# Editing a minibinder against a Marinobacterium NTF2 family protein

The target is a nuclear transport factor 2 (NTF2) family protein from Marinobacterium, possibly a single domain of it.

Target sequence: MSNHITRDLISELELQRYQAMREADTDTLDKLLAADLSYTHSDGVTDSKRSYLQGVQAGKWKYRHIECQDHDIRIFGELAVITGNIQIDVDIEGIATHLNCRFLCIWQQMPDGWKLLAWQACRRLNESQ

The starting design is a helical minibinder of 83 residues.

Binder sequence: SVLRDFRLAIAQQRNSYEHFRRKGEREDARSSRENVRDLKRLRRKARRQARRGATTEAELLSGLSPSELEAARRLLGAFRAAV

Here is the predicted structure of the unmutated complex.
């Protein structure tokens, strides 16, 4: 499989994940997330697959708009390493928030498809008075 | 420290306000502006405790009423629990 085709597949999976996040579609997210997912927030708190899905189901994060502006996808055998910039409009526990983040994530090829193995984003805040 | 978290949470909500305002999302912009106001008020109370020698988060927030503590926990919690 050429890396060009694999990168296109990973890009499509990212779009499917964003749509599932917007819809709080935990069934689709369950299929896209690795069993041993590590989801690290900007404060260093790490969610597991189970605790992340529980947060989505409970409405802890209500994603309204997700736009990946740039990304670079590098294929290393069964791993895809993605870095990029992402803007997110999200209600975090009822608080409407716009996030501008730099992210790194890793997808791993499994027998039943590619799964998100790791996610980490950090906020790009431009402090003003 | 919690004072740094107040400062950064204020910056995040100011940025959200400008974003929602530019997009014409008036209700979200209004909410963000109110959050900035509330965070600033709560930070002022925490700064007063700092001037009295408070250093821990519990000490810095000790001047807050139960409802103010809940607001601080909610607003700072949302900042801390981002994507």
């Amino acid at each position: 499989m050429s890396n060009h085709i694999t990168r296109d597949l990973i890009s499509e999976l990212e779009l499917q994940r964003y749509q599932a996040m917007r819809e709080a579609d935990t069934d689709t997210l369950d299929k896209l997330l690795a069993a041993d997912l590590s989801y690290t927030h900007s404060d260093g708190v790490t969610d597991s697959k189970r605790s992340y899905l529980q947060g989505v189901q409970a409405g802890k994060w209500k994603y309204r708009h997700i736009e990946c502006q740039d990304h670079d996808i590098r294929i290393f055998g069964e791993l895809a390493v993605i870095t990029g910039n992402i803007q997110i409009d999200v209600d975090i526990e009822g608080i409407a928030t716009h996030l501008n983040c730099r992210f790194l994530c890793i997808w791993q090829q499994m027998p039943d498809g590619w799964k998100l193995l790791a996610w980490q984003a950090c906020r790009r805040l431009n402090e003003s008075q | 420290s919690v004072l740094r978290d107040f400062r950064l949470a204020i910056a995040q909500q100011r940025n959200s306000y400008e974003h929602f305002r530019r997009k014409g999302e008036r209700e979200d912009a209004r909410s963000s502006r109110e959050n900035v106001r509330d965070l600033k008020r709560l930070r002022r109370k925490a700064r007063r405790q700092a001037r009295r020698g408070a250093t821990t988060e519990a000490e810095l927030l000790s001047g807050l009423s139960p409802s103010e503590l809940e607001a601080a926990r909610r607003l700072l919690g949302a900042f801390r629990a981002a994507v």

The site spans several target strands and their neighbouring loops. The binder's first helix lies along the target's Ala96, Thr97 and His98, with Asp89 alongside. Its fourth helix meets the target's Ile92, Ile95 and Arg123, and its C-terminal tail reaches His41, Trp61, Ile88 and Leu99.

All structures and binding changes here are computational predictions, not laboratory observations. Every edit is to the binder, and each mutant is compared with the reference, the best design so far, which is initially the starting design.

## Helix 1 and the target's C-terminal loop

The first mutant carries L8M, and predicted binding is about the same. The binder's Leu8 only grazes the target's Leu125, as does the more flexible methionine. A backbone hydrogen bond appears far away, between the binder's Val83 and the target's His41, without evident benefit. The reference stays.

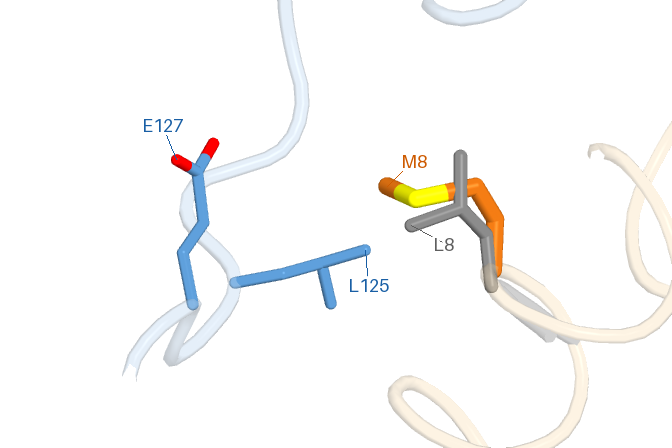
L8M near the target's Leu125 and Glu127, with the old side chain gray, the new one orange and target residues blue. Throughout, dashed lines are the polar contacts of just the one model drawn; some don't hold up in repeat predictions, and the text doesn't count them.

R7K and N15D together leave predicted affinity essentially unchanged. Neither arginine nor lysine at binder position 7 has a lasting contact with the target. Asn15 brushes the target's His98, while aspartate hydrogen-bonds to the target's Asn126 instead. A new hydrogen bond need not pay off, perhaps because both partners must give up water to form it. Neither edit is kept.

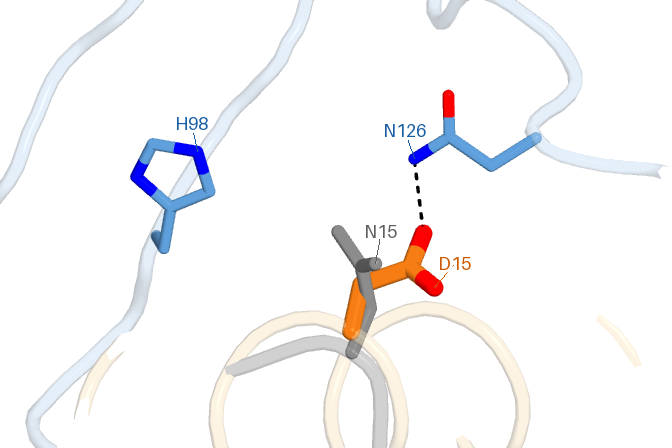
N15D with the target's His98 and Asn126.

With R14Q, computed binding again holds level. The binder's Arg14 has only a glancing contact with Gln129, the target's last residue, and the shorter, neutral glutamine has no consistent partner. There seems to be little to lose here, and the reference is unchanged.

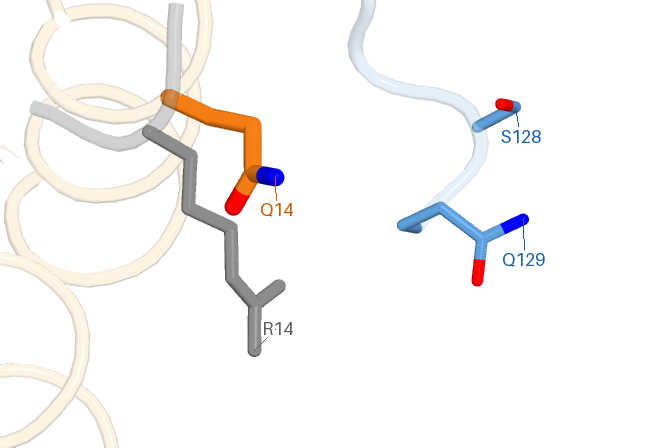
R14Q with the target's Ser128 and Gln129.

## Helix 1 along the His98 strand

Combining S16E with F20M gives a large predicted loss. In the reference, the binder's Ser16 hydrogen-bonds to the backbone of the target's His98, and Phe20 rests on the target's Ala96 and Thr97. The mutant cannot be placed reliably on the target. A long, charged glutamate may not fit so near the strand, or methionine may be a poor substitute for a flat ring, but the pair does not separate these possibilities.

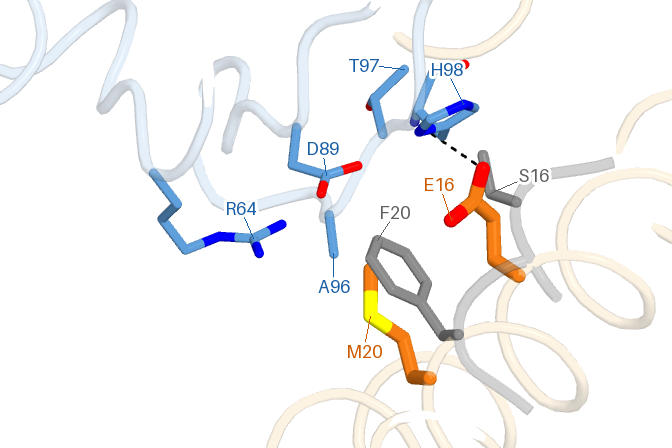
S16E and F20M with the target's Arg64, Asp89, Ala96, Thr97 and His98.

The next mutant pairs Q12I with S16A, and predicted affinity falls sharply. The binder's Gln12 normally lies against the target's Thr97 and hydrogen-bonds to Arg123. Isoleucine has no amide to do this, and alanine lacks the hydroxyl of Ser16. No dependable bound structure emerges, so the loss of these polar groups is a plausible cause, with the share of each unknown.

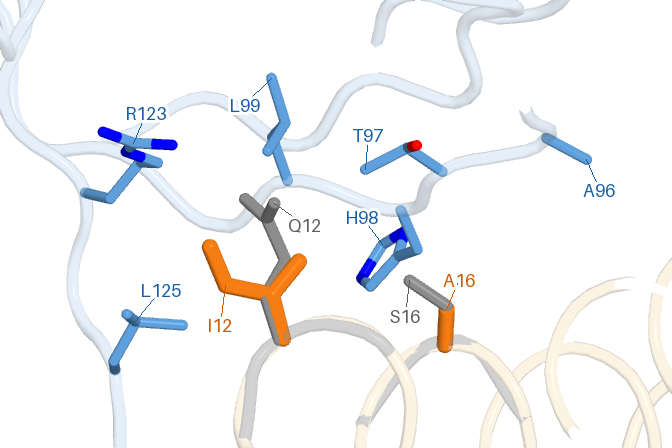
Q12I and S16A, laid onto the earlier design's pose, with the target's Ala96 to Leu99, Arg123 and Leu125.

R7K with H19L is predicted to impair binding severely. The binder's His19 both packs against and hydrogen-bonds to the target's Asp89 and His98, whereas leucine offers only a nonpolar surface. This mutant's placement is also uncertain. Since R7K was tolerated in an earlier pair, H19L is the likelier cause. All three of these double mutants are set aside.

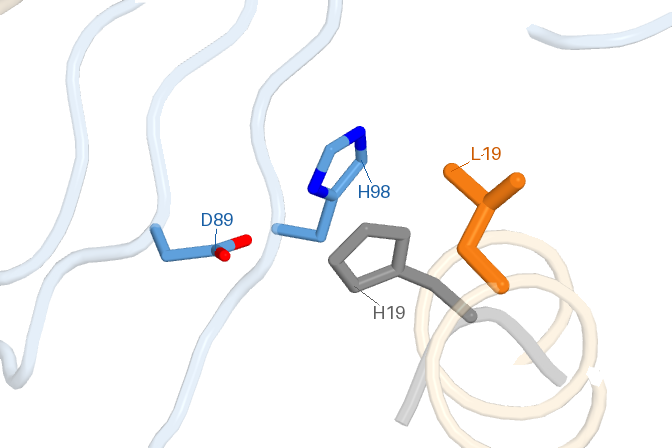
H19L with the target's Asp89 and His98.

For N15Q, predicted binding is stronger. Where the binder's Asn15 only skims the target's His98, glutamine forms a hydrogen bond to that residue's backbone. The binder's Gln12 gains a bond to the same backbone. The extra methylene probably lets the amide reach the strand, whose exposed backbone groups suit a side chain that can both donate and accept hydrogen bonds. This mutant becomes the reference.

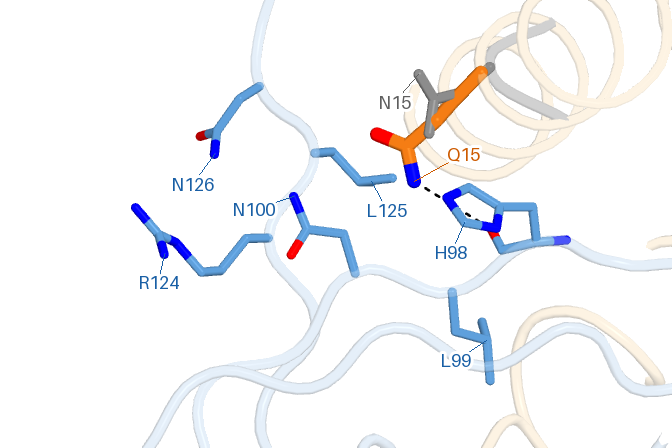
N15Q with the target's His98, Leu99, Asn100, Arg124, Leu125 and Asn126.

## Helix 1 and the binder's tail

F20W and A81I, added to that reference, bring a predicted gain. Tryptophan keeps the phenylalanine's contacts with the target's Ala96 and Thr97 and extends to Asp89. In the tail, Ala81 offered a backbone hydrogen bond to the target's Trp61. Isoleucine instead nestles against the target's Lys60, Trp61, Ile92 and Glu93, with its backbone bonding to Arg123.

Elsewhere, the binder's Gln15 bonds to the target's Asn100 and Arg14 to the backbone of Gln129, while the binder's Ala82 trades packing on Leu99 for a backbone bond to His41. Both larger side chains plausibly bury more surface, but neither can be credited alone. Both edits join N15Q in the new reference.

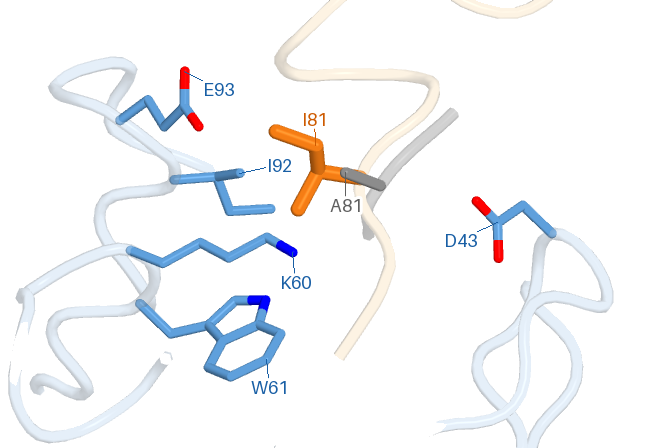
A81I with the target's Asp43, Lys60, Trp61, Ile92 and Glu93.

When S16H and I81W are made together, computed binding goes down steeply. The binder's His16 still bonds to the backbone of the target's His98 and now presses on Thr97 and His98. Trp81 retains only Ile92 among the isoleucine's target partners. The binder's Arg7 and Leu8 lose the target's Glu127, and Gln12 loses its packing on Thr97, although the binder's Arg73 gains a salt bridge to Glu93. Either bulky ring could be shifting the binder, and neither edit is retained.

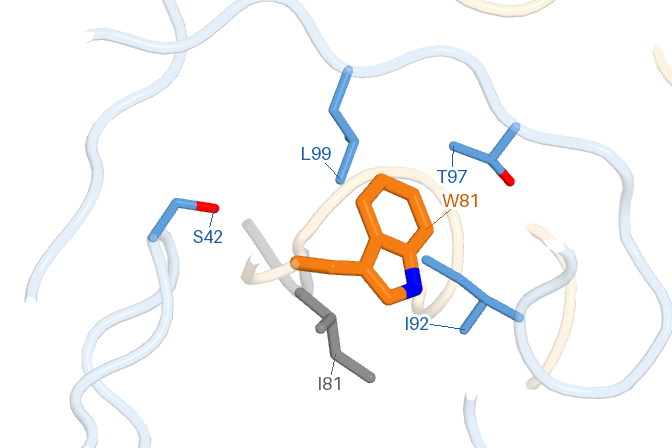
I81W, with the old binder laid onto the new pose, beside the target's Ser42, Ile92, Thr97 and Leu99.

Q15E plus V83I produces a large predicted loss. The binder's Glu15 loses the glutamine's hydrogen bonds to the target's His98 backbone and Asn100, and the bonds from Gln12 to His98 and from Arg14 to Gln129 go too. Unlike an amide, a carboxylate cannot donate a hydrogen bond, which may explain this. The binder's Ile83 keeps the valine's packing on the target's Ile88 and Leu99, adds Trp119 and Ala121, and bonds through its backbone to Tyr39 and Tyr63. The reference stands despite these additions.

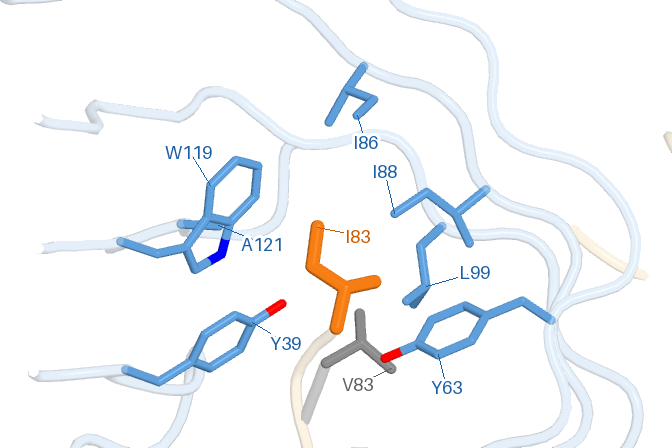
V83I with the target's Tyr39, Tyr63, Ile86, Ile88, Leu99, Trp119 and Ala121.

## Helix 4 and the target's Arg123

With F79N, predicted binding is weaker. Asparagine preserves the binder's backbone hydrogen bond to the target's Arg123 but loses the packing that Phe79 supplied there. An aromatic face is a good partner for arginine, and a small amide probably cannot replace it. The binder's Ile81 also loses its bond to Arg123 and Gln15 its bond to Asn100, while Ala11 picks up the target's Leu125. Phe79 stays.

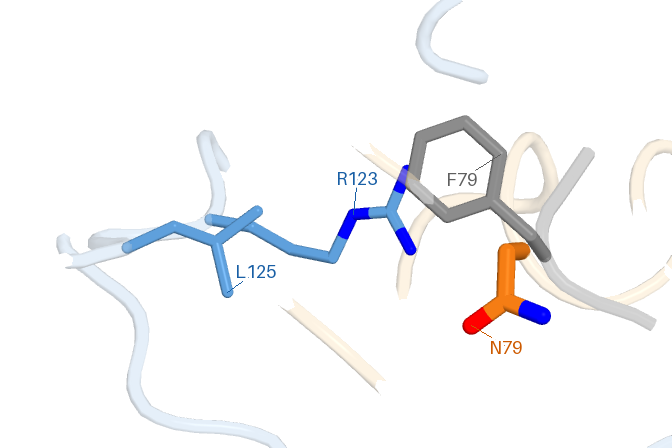
F79N with the target's Arg123 and Leu125.

The double edit A78L and F79L makes predicted affinity fall a long way. Locally, little looks amiss. Leu78 packs on the target's Ile92 and Ile95 as alanine did, Leu79 still lies against Arg123, and their backbones add hydrogen bonds to Arg123 and Ser42, respectively.

On helix 1, however, the binder's Gln12 and Gln15 both release the target's His98 backbone, and Gln15 leaves Asn100, bonding instead to the backbone of Arg124. Extra bulk at position 78 or the missing ring at 79 may reseat the binder at the expense of its strand contacts. The mutant is not kept.

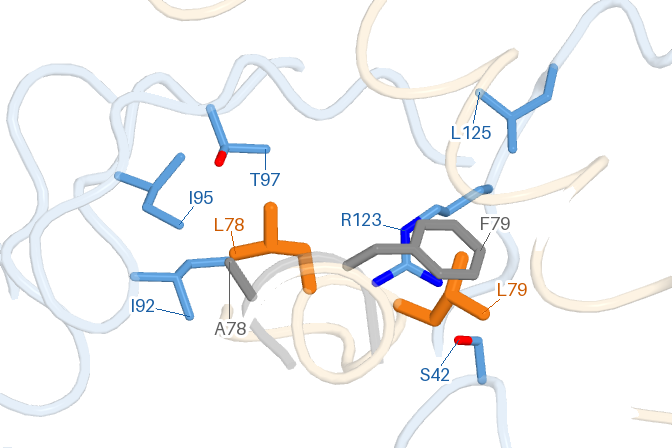
A78L and F79L with the target's Ser42, Ile92, Ile95, Thr97, Arg123 and Leu125.

## The binder's two ends

V83I on its own makes no appreciable difference to predicted binding. Isoleucine again keeps the target's Ile88 and Leu99 and makes backbone bonds to Tyr39 and Tyr63, this time also touching Cys101 and Ala121. The binder's Ala82 loses its bond to the target's His41. Valine stays, and the result points to Q15E as the likely source of the loss when the two edits were combined.

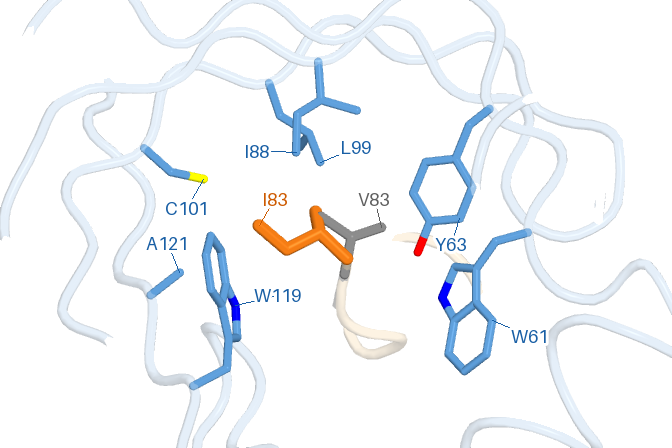
V83I with the target's Trp61, Tyr63, Ile88, Leu99, Cys101, Trp119 and Ala121.

At the other end of the binder, S1N leaves computed binding about where it was. Neither serine nor asparagine holds on to the target. The binder's Arg14 loses its bond to the target's Gln129, and Lys23 its salt bridge to Asp89, which suggests that neither link is decisive. The edit is not carried forward.

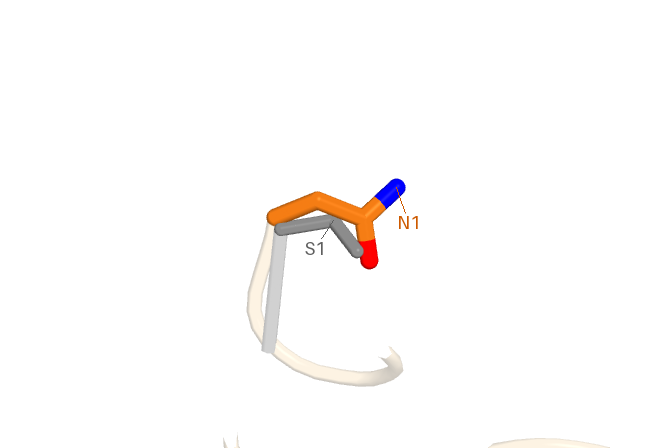
S1N, with no target residue close enough to be drawn.

## Helix 1 beside the target's Thr97

Q12N is predicted to impair binding greatly. The binder's Gln12 packs on the target's Thr97 and Leu125 and hydrogen-bonds to both Arg123 and the His98 backbone. Asparagine keeps only the His98 bond, and the binder's Gln15 loses its hold on His98 and Asn100. Since the amide is unchanged, reach appears to matter as well as polarity. Gln12 remains.

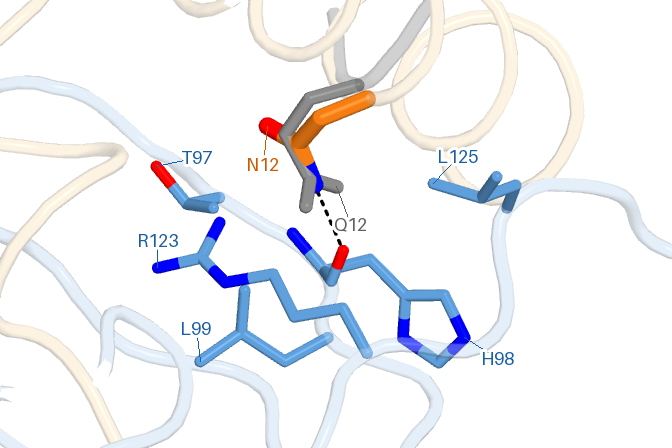
Q12N with the target's Thr97, His98, Leu99, Arg123 and Leu125.

After S16I, predicted affinity falls drastically. Isoleucine replaces the hydroxyl that bonds to the target's His98 backbone with a branched hydrocarbon, and no convincing bound arrangement is found. This single edit shows that binder position 16 is sensitive in its own right. A need for both small size and hydrogen bonding would fit the paired results with glutamate, alanine and histidine too. The reference keeps its serine.

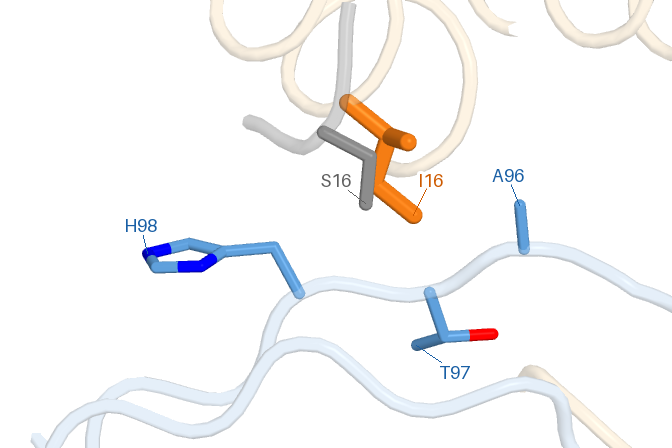
S16I with the target's Ala96, Thr97 and His98.

## What the target wants from a binder

The best design carries N15Q, F20W and A81I. Its predicted binding is much stronger than that of the starting design, and its interface is modelled with confidence.

Final sequence: SVLRDFRLAIAQQRQSYEHWRRKGEREDARSSRENVRDLKRLRRKARRQARRGATTEAELLSGLSPSELEAARRLLGAFRIAV

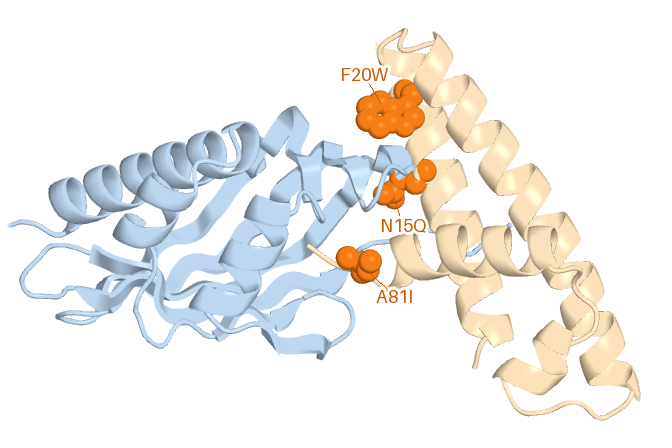
The final complex, with the target pale blue, the binder pale orange and side chains that differ from the start as orange spheres.

The predictions favor a polar face on helix 1 that meets the target's His98 backbone: long, neutral amides at binder positions 12 and 15, and a small hydroxyl at 16. Histidine at 19 appears to suit the target's Asp89 and His98.

Around this core, they favor close packing. Tryptophan at binder position 20, over the target's Ala96 and Thr97, and isoleucine at 81, against Trp61 and Ile92, are supported as a pair. Phenylalanine is preferred at 79 against the target's Arg123, with alanine the safer choice at 78. Valine and isoleucine serve about equally at 83, and the edits tried at 1, 7, 8 and 14 seem to matter little.

The predictions argue against shortening Gln12, replacing Ser16 or removing the ring of Phe79, and probably against glutamate at 15 or leucine at 19. Above all, they disfavor extra contacts elsewhere that come at the cost of the hydrogen bonds to the target's His98 strand.